# Design review of an antibody Fv against an Acinetobacter DUF4325 domain-containing protein

The binder covers a mixed surface on the Acinetobacter DUF4325 domain-containing protein: a largely hydrophobic strand, neighbouring acidic residues and a cluster of aromatic side chains. Nothing here is measured; all structures and binding outcomes are computed predictions.

Target: MMEDYMLIDVAENFSDSPSGRYSSDGKYSGENFLNLWLLPNISKYKKIILDFSGVLGYGSSFLEEAFGGLVRKTNMSKDEFTSKIEIRSSNDPFLISEINQYVDEELKRNKC

Starting Fv: VH: EVTLKESGPALVKPTQTLTLTCTFSGFSLSSTEFILGWIRQPPGKALEWLANIGVLDNKHYNPSLKNRLTISKDTSKNQVVLTMTNMDPVDTATYYCARGYYRAFDVWGQGTMVTVSS VL: DIQMTQSPSSLSASVGDRVTITCLASEDINKYLAWYQQKPGKAPKLLIYAADKLQSGVPSRFSGSGSGTDYTLTISSLQPEDFATYYCQQKKGKSATFGGGTKVEIK

Modelled complex:
Amino acid sequence: MMEDYMLIDVAENFSDSPSGRYSSDGKYSGENFLNLWLLPNISKYKKIILDFSGVLGYGSSFLEEAFGGLVRKTNMSKDEFTSKIEIRSSNDPFLISEINQYVDEELKRNKC
Amino acid sequence: EVTLKESGPALVKPTQTLTLTCTFSGFSLSSTEFILGWIRQPPGKALEWLANIGVLDNKHYNPSLKNRLTISKDTSKNQVVLTMTNMDPVDTATYYCARGYYRAFDVWGQGTMVTVSS
Amino acid sequence: DIQMTQSPSSLSASVGDRVTITCLASEDINKYLAWYQQKPGKAPKLLIYAADKLQSGVPSRFSGSGSGTDYTLTISSLQPEDFATYYCQQKKGKSATFGGGTKVEIK
């Protein structure tokens, strides 16, 4: 049975400085986050709460591969993304809008 | 159910290296939630954090002890190992391993008492 | 290096009392604060994490509050099983530190 939610402390469990796009760029890359943190848990839980508080910096390619990549690999709708993914950040009010931008851009590509 | 158990020598002589092993069940070394820490407590004194290790082999050490500590994991045995060099009588303490959860420690082993004396 | 000043170091209370224990951090720790209970000869038990979140299986008479540098553990109605030593612990960054402890004794 699917549990209600999972909380992921990005700085503690993954990296306080996630960067890079592909696994070949390093272990703190967007592709590694997608394949090891997001995809395995999206099917187990009704919601994934991602706490970015404590992250000191991140690359735009990390965010695009993790979150644009999620939409790319699952073909989920915006409503499904919003219901499944909650982003928390106490120190970066623009993080959520940047993530949504990459998701929205990927959704536009799915409309041929 | 998550369980943890510390093992190692009860008695160590000054200058020797202490090696402690944490054996655990109920969660995986390859889990994205995997964090394991070591904490010690001298008799009658406060808790002191020593080291953490996460799934990506990301390691953090108590800065005052950093030169004496090494933490590692053995994925084939579901074990985490702490090594502490140059033991001294002031290092006499109960040593605990504990699972990390959201920057706290939610499951603890029962602890193992280590005495450092001649 | 973040120091945790816990007060009081000990207190005496009766069953049914409201008990308050305070931790002061040397800098803002952004609610990365935990509270533990420890009885003699036993490992610590997590009560509160993230300053105010109750650990599963912990009685609701325990609560945490605070932000920034000032944090409080409250026991709303002390029970016989609550006589123990309590520790706070921060982990804002890569290092964790514990407070000195508060021993709660029966009056």
């Amino acid at each position: 049975m699917m549990e209600d939610y999972m909380l992921i402390d990005v700085a503690e469990n993954f990296s306080d400085s996630p960067s890079g796009r592909y696994s070949s760029d390093g272990k703190y890359s967007g592709e590694n986050f997608l394949n090891l943190w997001l995809l395995p848990n999206i099917s187990k839980y009704k919601k994934i709460i991602l706490d970015f508080s404590g992250v000191l910096g991140y690359g735009s390619s990390f965010l695009e591969e993790a979150f644009g990549g999620l939409v790319r690999k699952t073909n989920m709708s915006k409503d499904e993304f919003t219901s499944k993914i909650e982003i928390r950040s106490s120190n970066d009010p623009f993080l959520i809008s940047e993530i949504n931008q990459y998701v929205d851009e990927e959704l536009k590509r799915n409309k041929c | 159910e998550v369980t943890l158990k510390e093992s190692g020598p009860a008695l160590v002589k000054p200058t020797q290296t202490l090696t402690l092993t944490c054996t655990f069940s109920g969660f995986s070394l390859s889990s994205t939630e995997f964090i394991l820490g070591w904490i010690r407590q001298p008799p009658g004194k406060a808790l002191e954090w020593l080291a953490n290790i996460g799934v990506l082999d990301n390691k953090h050490y108590n800065p005052s002890l950093k030169n004496r500590l090494t933490i590692s994991k053995d994925t084939s045995k579901n074990q985490v190992v702490l090594t502490m060099t140059n033991m001294d009588p002031v290092d006499t303490a109960t040593y605990y391993c504990a699972r990390g959860y959201y920057r706290a420690f939610d499951v603890w082993g029962q602890g193992t008492m280590v005495t450092v004396s001649s | 290096d973040i120091q945790m000043t816990q007060s009081p170091s000990s207190l005496s209370a009766s069953v049914g009392d409201r008990v308050t224990i305070t931790c002061l951090a040397s800098e803002d720790i952004n609610k990365y604060l935990a509270w533990y209970q420890q009885k003699p000869g036993k490992a610590p038990k997590l009560l509160i994490y993230a300053a105010d979140k109750l650990q599963s299986g912990v009685p609701s008479r325990f609560s945490g509050s605070g932000s920034g540098t000032d944090y409080t553990l409250t026991i709303s109605s002390l029970q016989p099983e609550d006589f123990a030593t309590y520790y706070c612990q921060q982990k804002k960054g890569k290092s964790a530190t514990f407070g000195g402890g508060t021993k709660v004794e029966i009056k």

Binder residues are marked HC (heavy chain) or LC (light chain), and unmarked residues belong to the target. Numbering is sequential along each chain.

Trial 1. HC Y102->K / LC N30->Y replaces a CDR-H3 tyrosine resting on target L7 and a CDR-L1 asparagine hydrogen-bonded to S90. Predicted affinity falls sharply. The variant has no reliable modelled pose, so its contacts are unknown. A charge beside hydrophobic L7 may be costly, but either edit could be responsible.

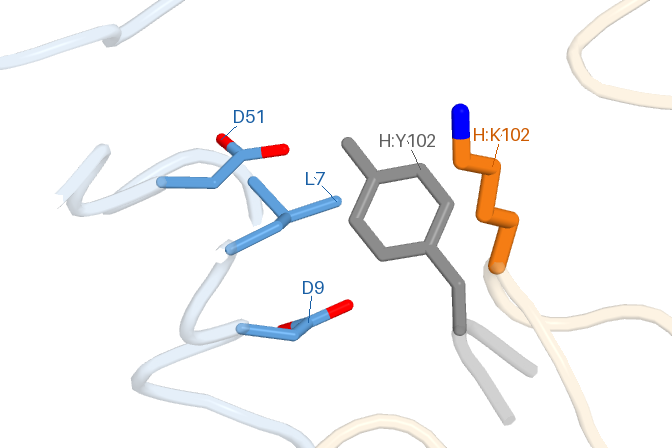
HC Y102->K is shown near target L7, D9 and D51, with the old side chain gray, the new one orange and target residues blue. These views use one predicted model apiece and draw its polar contacts as dashes; the description keeps to bonds found in a majority of the models.

Trial 2. HC L56->F / HC Y102->R changes the CDR-H2 leucine nestled against target F14, Y28 and W37, along with the tyrosine on L7. Computed binding goes down steeply, and the complex cannot be placed with confidence. The ring may crowd the aromatic cluster, or arginine may suit L7 poorly.

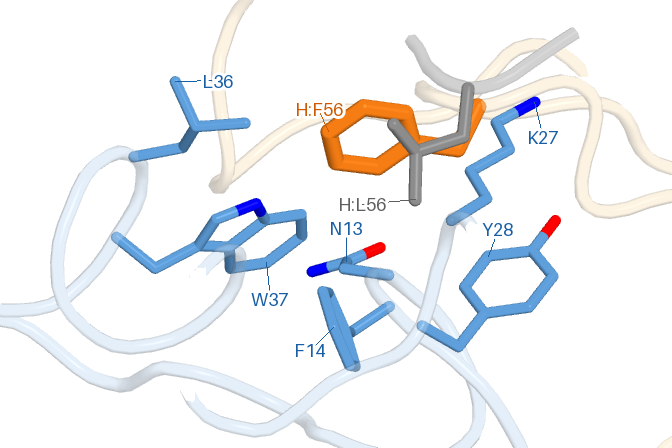
HC L56->F is shown among target F14, K27, Y28 and W37.

Trial 3. HC T32->N / HC Y102->F swaps a CDR-H1 threonine, which touches target W37 and bonds to N13 through its backbone, and removes the hydroxyl from the tyrosine on L7. The pair is predicted to be very harmful. No dependable pose emerges, though a polar amide is plausibly a poor partner for W37.

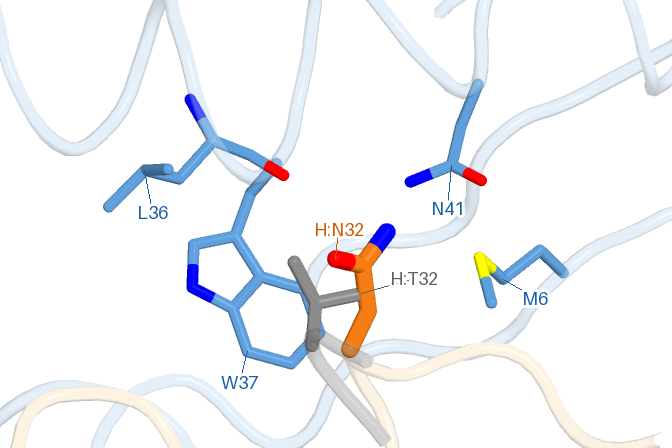
HC T32->N is shown beside target M6, L36, W37 and N41.

Trial 4. HC T32->V / HC N58->D changes the same threonine on W37 and a CDR-H2 asparagine that only grazes target E12, N13, F14 and Y28. Predicted affinity rises, and this becomes the parent sequence. Valine keeps the threonine's contacts, while HC D58 forms a salt bridge with K27 and both touches and hydrogen-bonds to Y28. LC Y32 loses its bond to the S53 backbone. The new charge pair and a less polar neighbour for W37 may both contribute.

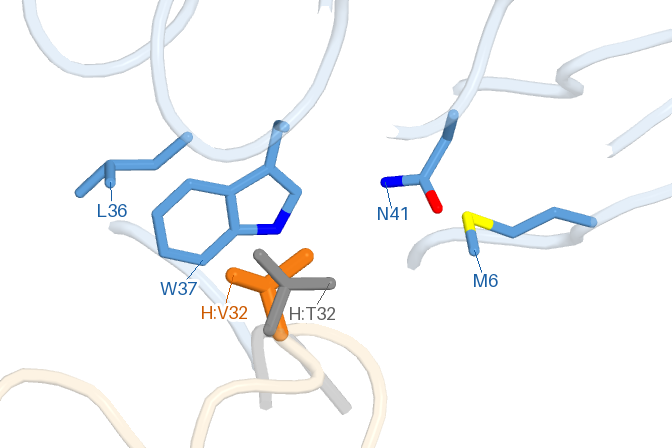
HC T32->V is shown beside target M6, L36, W37 and N41.

Trial 5. HC E33->L / HC Y102->L replaces a CDR-H1 glutamate lying against target M6 and the tyrosine, which now touches L7 and D9 and hydrogen-bonds to D51. Computed binding goes up, and both edits are carried forward. The leucines rest on M6 and L7, respectively. LC K94 gains a bond to the E12 backbone, while HC V32 loses its bond to N13 and HC I35 its contact with E12. Matching a hydrophobic strand with aliphatic side chains probably outweighs the losses.

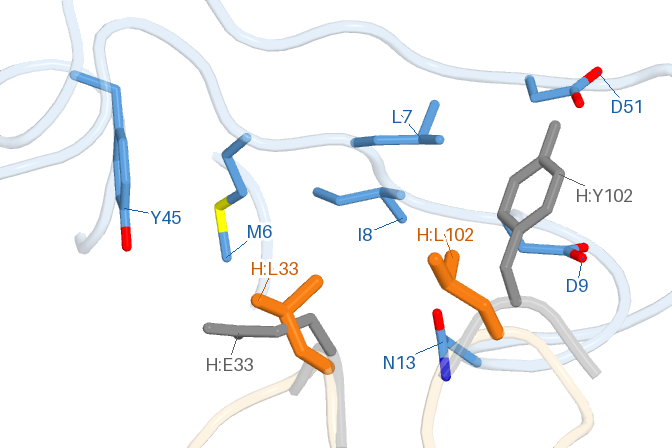
HC E33->L / HC Y102->L is shown along target M6, L7, I8 and D9.

Trial 6. HC L33->T / HC R103->F alters the leucine on M6 and a CDR-H3 arginine that pairs with target D9 and leans on E12. Predicted affinity falls a long way, with no trustworthy pose to inspect. Removing a positive charge between acidic residues is a likely cause, though threonine may also cover M6 less well.

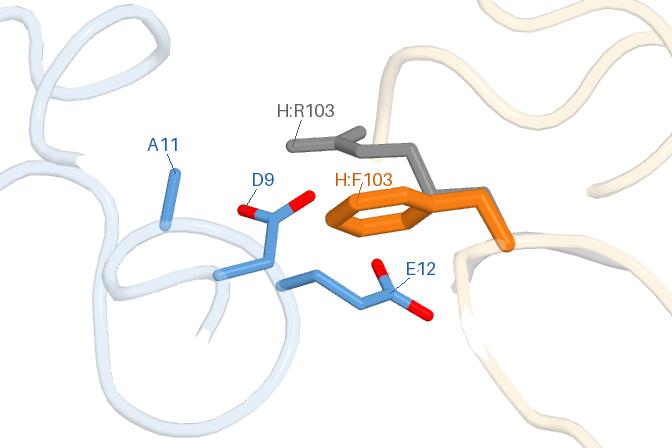
HC R103->F is overlaid on the parent sequence's pose near target D9, A11 and E12.

Trial 7. HC L56->W / LC K94->R enlarges the leucine in the aromatic cluster and a CDR-L3 lysine bonded to the backbone of target A11 and E12. The combination is predicted to be strongly harmful. Tryptophan reaches further, adding K27, N32 and L36 of the target, while arginine keeps only the A11 bond. The contacts do not readily explain so large a drop; the bulky ring may fit with strain.

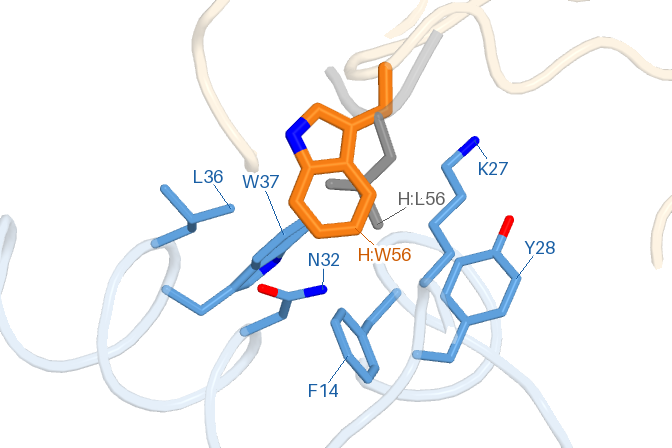
HC L56->W is shown among target F14, K27, Y28, N32, L36 and W37.

Trial 8. HC L102->Y / LC K94->Y restores tyrosine at the L7 contact and replaces the lysine bonded to A11 and E12. Computed binding is about level, and the parent sequence stays. HC Y102 recovers its D9 and D51 contacts, LC Y94 lies against D16, and HC V32 regains its bond to N13. Both positions may be tolerant, or the effects may cancel.

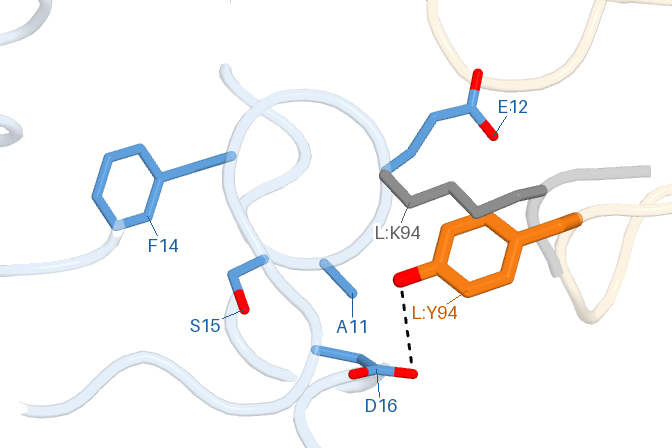
LC K94->Y is shown near target A11, E12 and D16.

Trial 9. HC D57->S / HC R103->L changes a CDR-H2 aspartate at the fringe of target K27 and the arginine paired with D9. Computed binding goes far down, and the pose is too uncertain to read. As in trial 6, a hydrophobic residue replaces the arginine, which suggests that its charge matters, although neither trial isolates it.

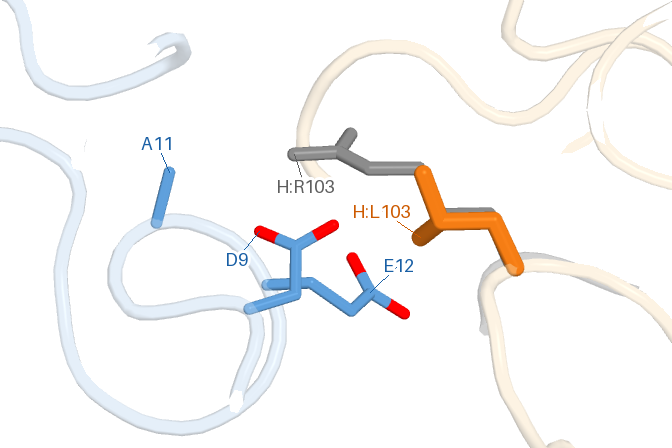
HC R103->L is overlaid on the parent sequence's pose near target D9, A11 and E12.

Trial 10. HC L36->G / HC G54->N edits positions in CDR-H1 and CDR-H2 that make no consistent contact with the target. Predicted affinity rises greatly, and both edits enter the parent sequence. HC N54 hydrogen-bonds to the E12 backbone, and HC I35 touches E12 again. LC K91 loses its packing against E12, and LC K94 its bond to that backbone. The asparagine's bond is a plausible source of the gain, but HC G36, still out of contact, could help by letting its loop settle differently.

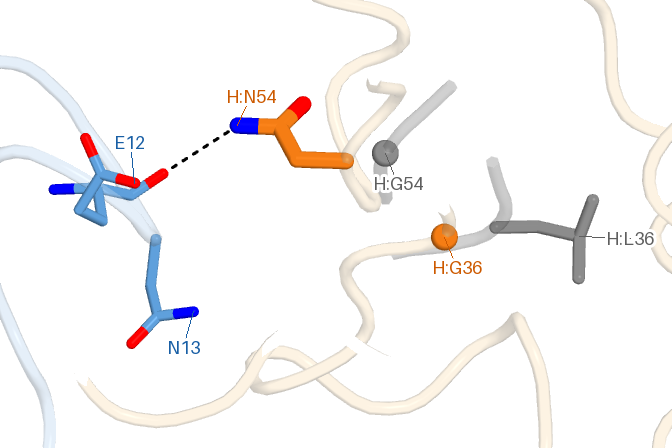
HC L36->G / HC G54->N is shown with target E12 and N13.

Trial 11. HC L33->Q / HC L56->D makes polar both the leucine now on target M6 and I8 and the one in the aromatic cluster. A large fall in predicted affinity follows. Glutamine touches M6 and L7 and bonds to the L7 backbone, but aspartate gives up F14 and Y28. HC N54 also loses its E12 bond, and HC D58 its packing on Y28. Burying a carboxylate among aromatic rings is probably expensive.

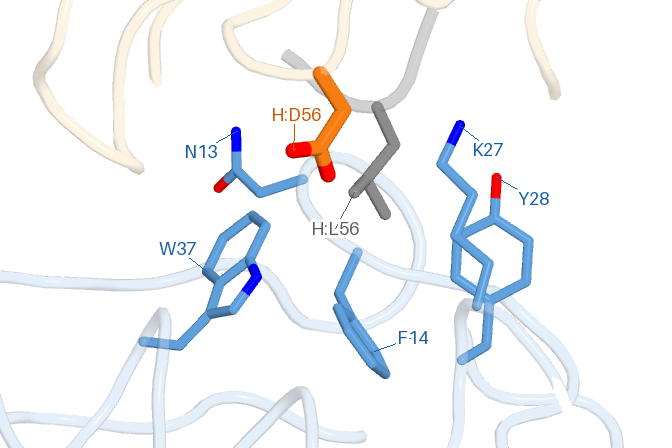
HC L56->D is shown among target F14, K27, Y28 and W37.

Trial 12. HC V32->L / HC L56->K lengthens the valine on W37 and replaces the leucine against F14, Y28 and W37. Computed binding goes down heavily. Both new residues keep those partners and lysine adds contact with K27, while HC I35 slips off E12. The contacts explain little; the cost may lie in stripping water from the lysine's charge.

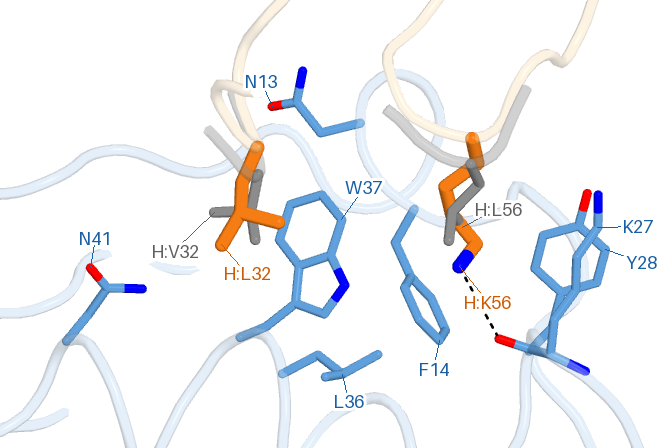
HC V32->L / HC L56->K is shown with target F14, K27, Y28 and W37.

Trial 13. HC N54->E / LC K94->Y replaces the asparagine bonded to the E12 backbone and the lysine, which now forms a salt bridge with target D16. The edits are predicted to be harmful. Glutamate only brushes E12, tyrosine bonds to the A11 backbone, and the HC R103 backbone gains a bond to E12. Losing both original interactions while placing an acid near E12 likely accounts for the decline.

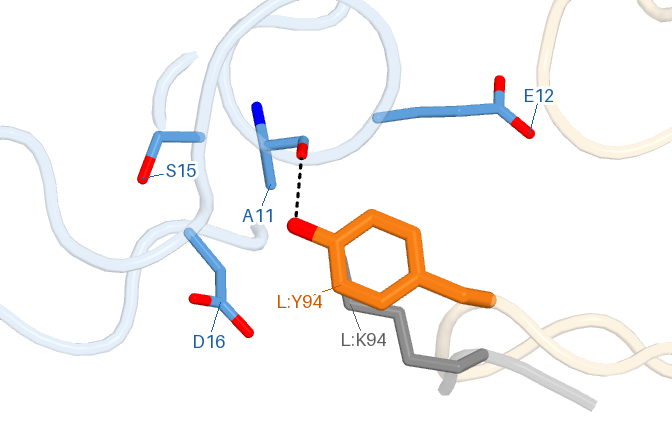
LC K94->Y is shown near target A11, E12, S15 and D16.

Trial 14. HC Y101->F / HC L102->I makes conservative changes to a CDR-H3 tyrosine that skims target L7 and the leucine resting on it. They are predicted to be harmless but offer no clear gain, so neither is kept. Phenylalanine has no persistent contact, and isoleucine still covers L7, which appears to accept several hydrophobic shapes.

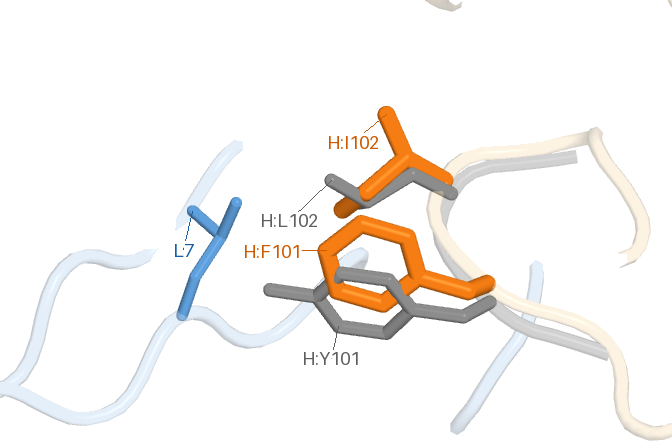
HC Y101->F / HC L102->I is shown beside target L7.

Trial 15. HC V55->I / HC D58->I changes a CDR-H2 valine on target W37 and the aspartate that engages K27 and Y28. Predicted affinity falls sharply. The isoleucines retain contact with W37 and Y28, and LC N30 bonds to S90 again, but the K27 salt bridge and Y28 hydrogen bond disappear. Their loss is the likeliest reason.

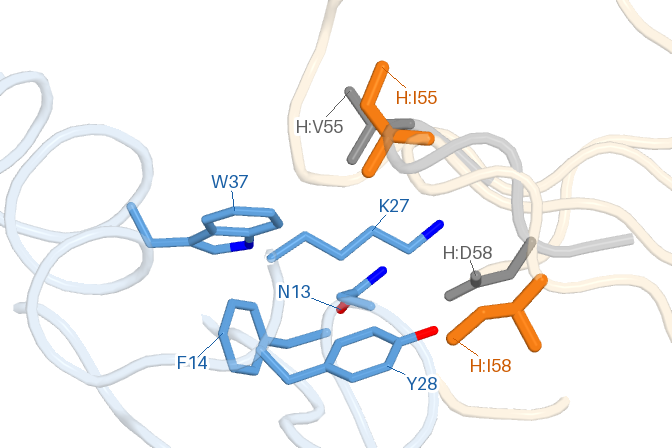
HC V55->I / HC D58->I is shown with target K27, Y28 and W37.

Trial 16. HC I35->P / HC D58->N replaces the CDR-H1 isoleucine against target E12 and returns the aspartate paired with K27 to asparagine. Computed binding goes down by a wide margin. Asparagine keeps the Y28 contacts and bonds to the F14 backbone but forms no salt bridge. Proline only grazes N13, while LC K91 packs against E12 again. The missing charge may matter, as may the effect of proline on the backbone.

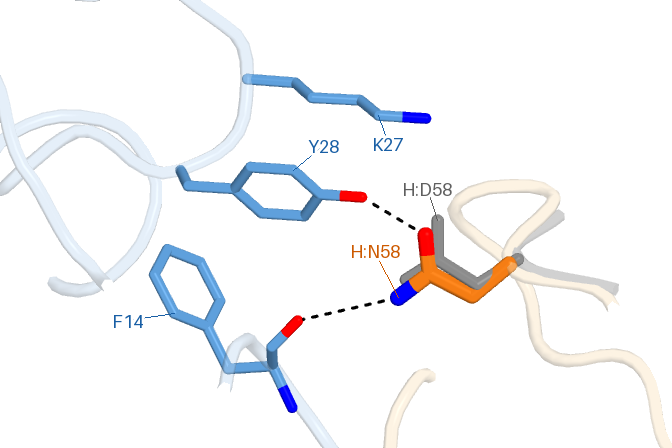
HC D58->N is shown near target F14, K27 and Y28.

The best design overall comes from trial 10, with predicted binding far above that of the start. It carries HC T32->V / HC E33->L / HC L36->G / HC G54->N / HC N58->D / HC Y102->L, leaves the LC unchanged and has a confidently modelled interface.

Final Fv: VH: EVTLKESGPALVKPTQTLTLTCTFSGFSLSSVLFIGGWIRQPPGKALEWLANINVLDDKHYNPSLKNRLTISKDTSKNQVVLTMTNMDPVDTATYYCARGYLRAFDVWGQGTMVTVSS VL: DIQMTQSPSSLSASVGDRVTITCLASEDINKYLAWYQQKPGKAPKLLIYAADKLQSGVPSRFSGSGSGTDYTLTISSLQPEDFATYYCQQKKGKSATFGGGTKVEIK

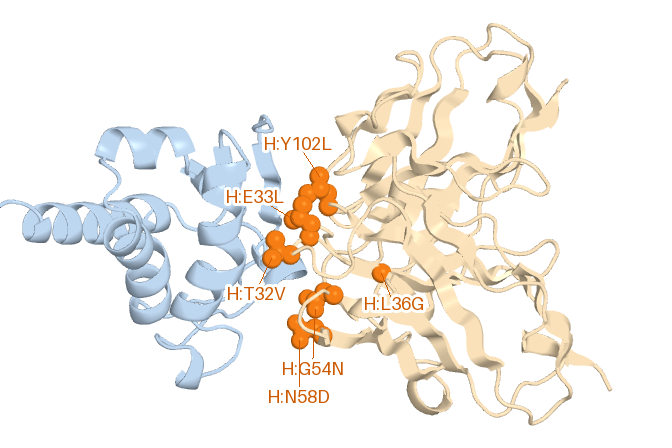
The whole final complex is shown with the target pale blue, the binder pale orange and side chains that differ from the start as orange spheres.

The predictions favor medium-sized hydrophobic side chains over the target's nonpolar surface, although every trial pairs its edits, so individual preferences are inferred. HC V32 and HC V55 meet W37, and HC L56 fits against F14, Y28 and W37. Along the strand, HC L33 covers M6 and I8, and HC L102 covers L7, where isoleucine and tyrosine also seem acceptable.

Around these patches, the predictions favor complementary charges and well-placed hydrogen bonds. HC R103 pairs with D9 and E12, LC K91 with E12, and LC K94, perhaps less critically, with D16. HC D58 engages K27 and Y28, while HC N54 bonds to the backbone of E12 and HC I35 rests against that residue.

The changes to avoid, on these predictions, are a charged or aromatic residue in place of HC L56, a positive charge facing L7, an acid in place of HC N54, proline in place of HC I35, and loss of the charge on HC D58 or HC R103. In the aromatic cluster especially, suitable size and polarity appear to matter more than added contacts.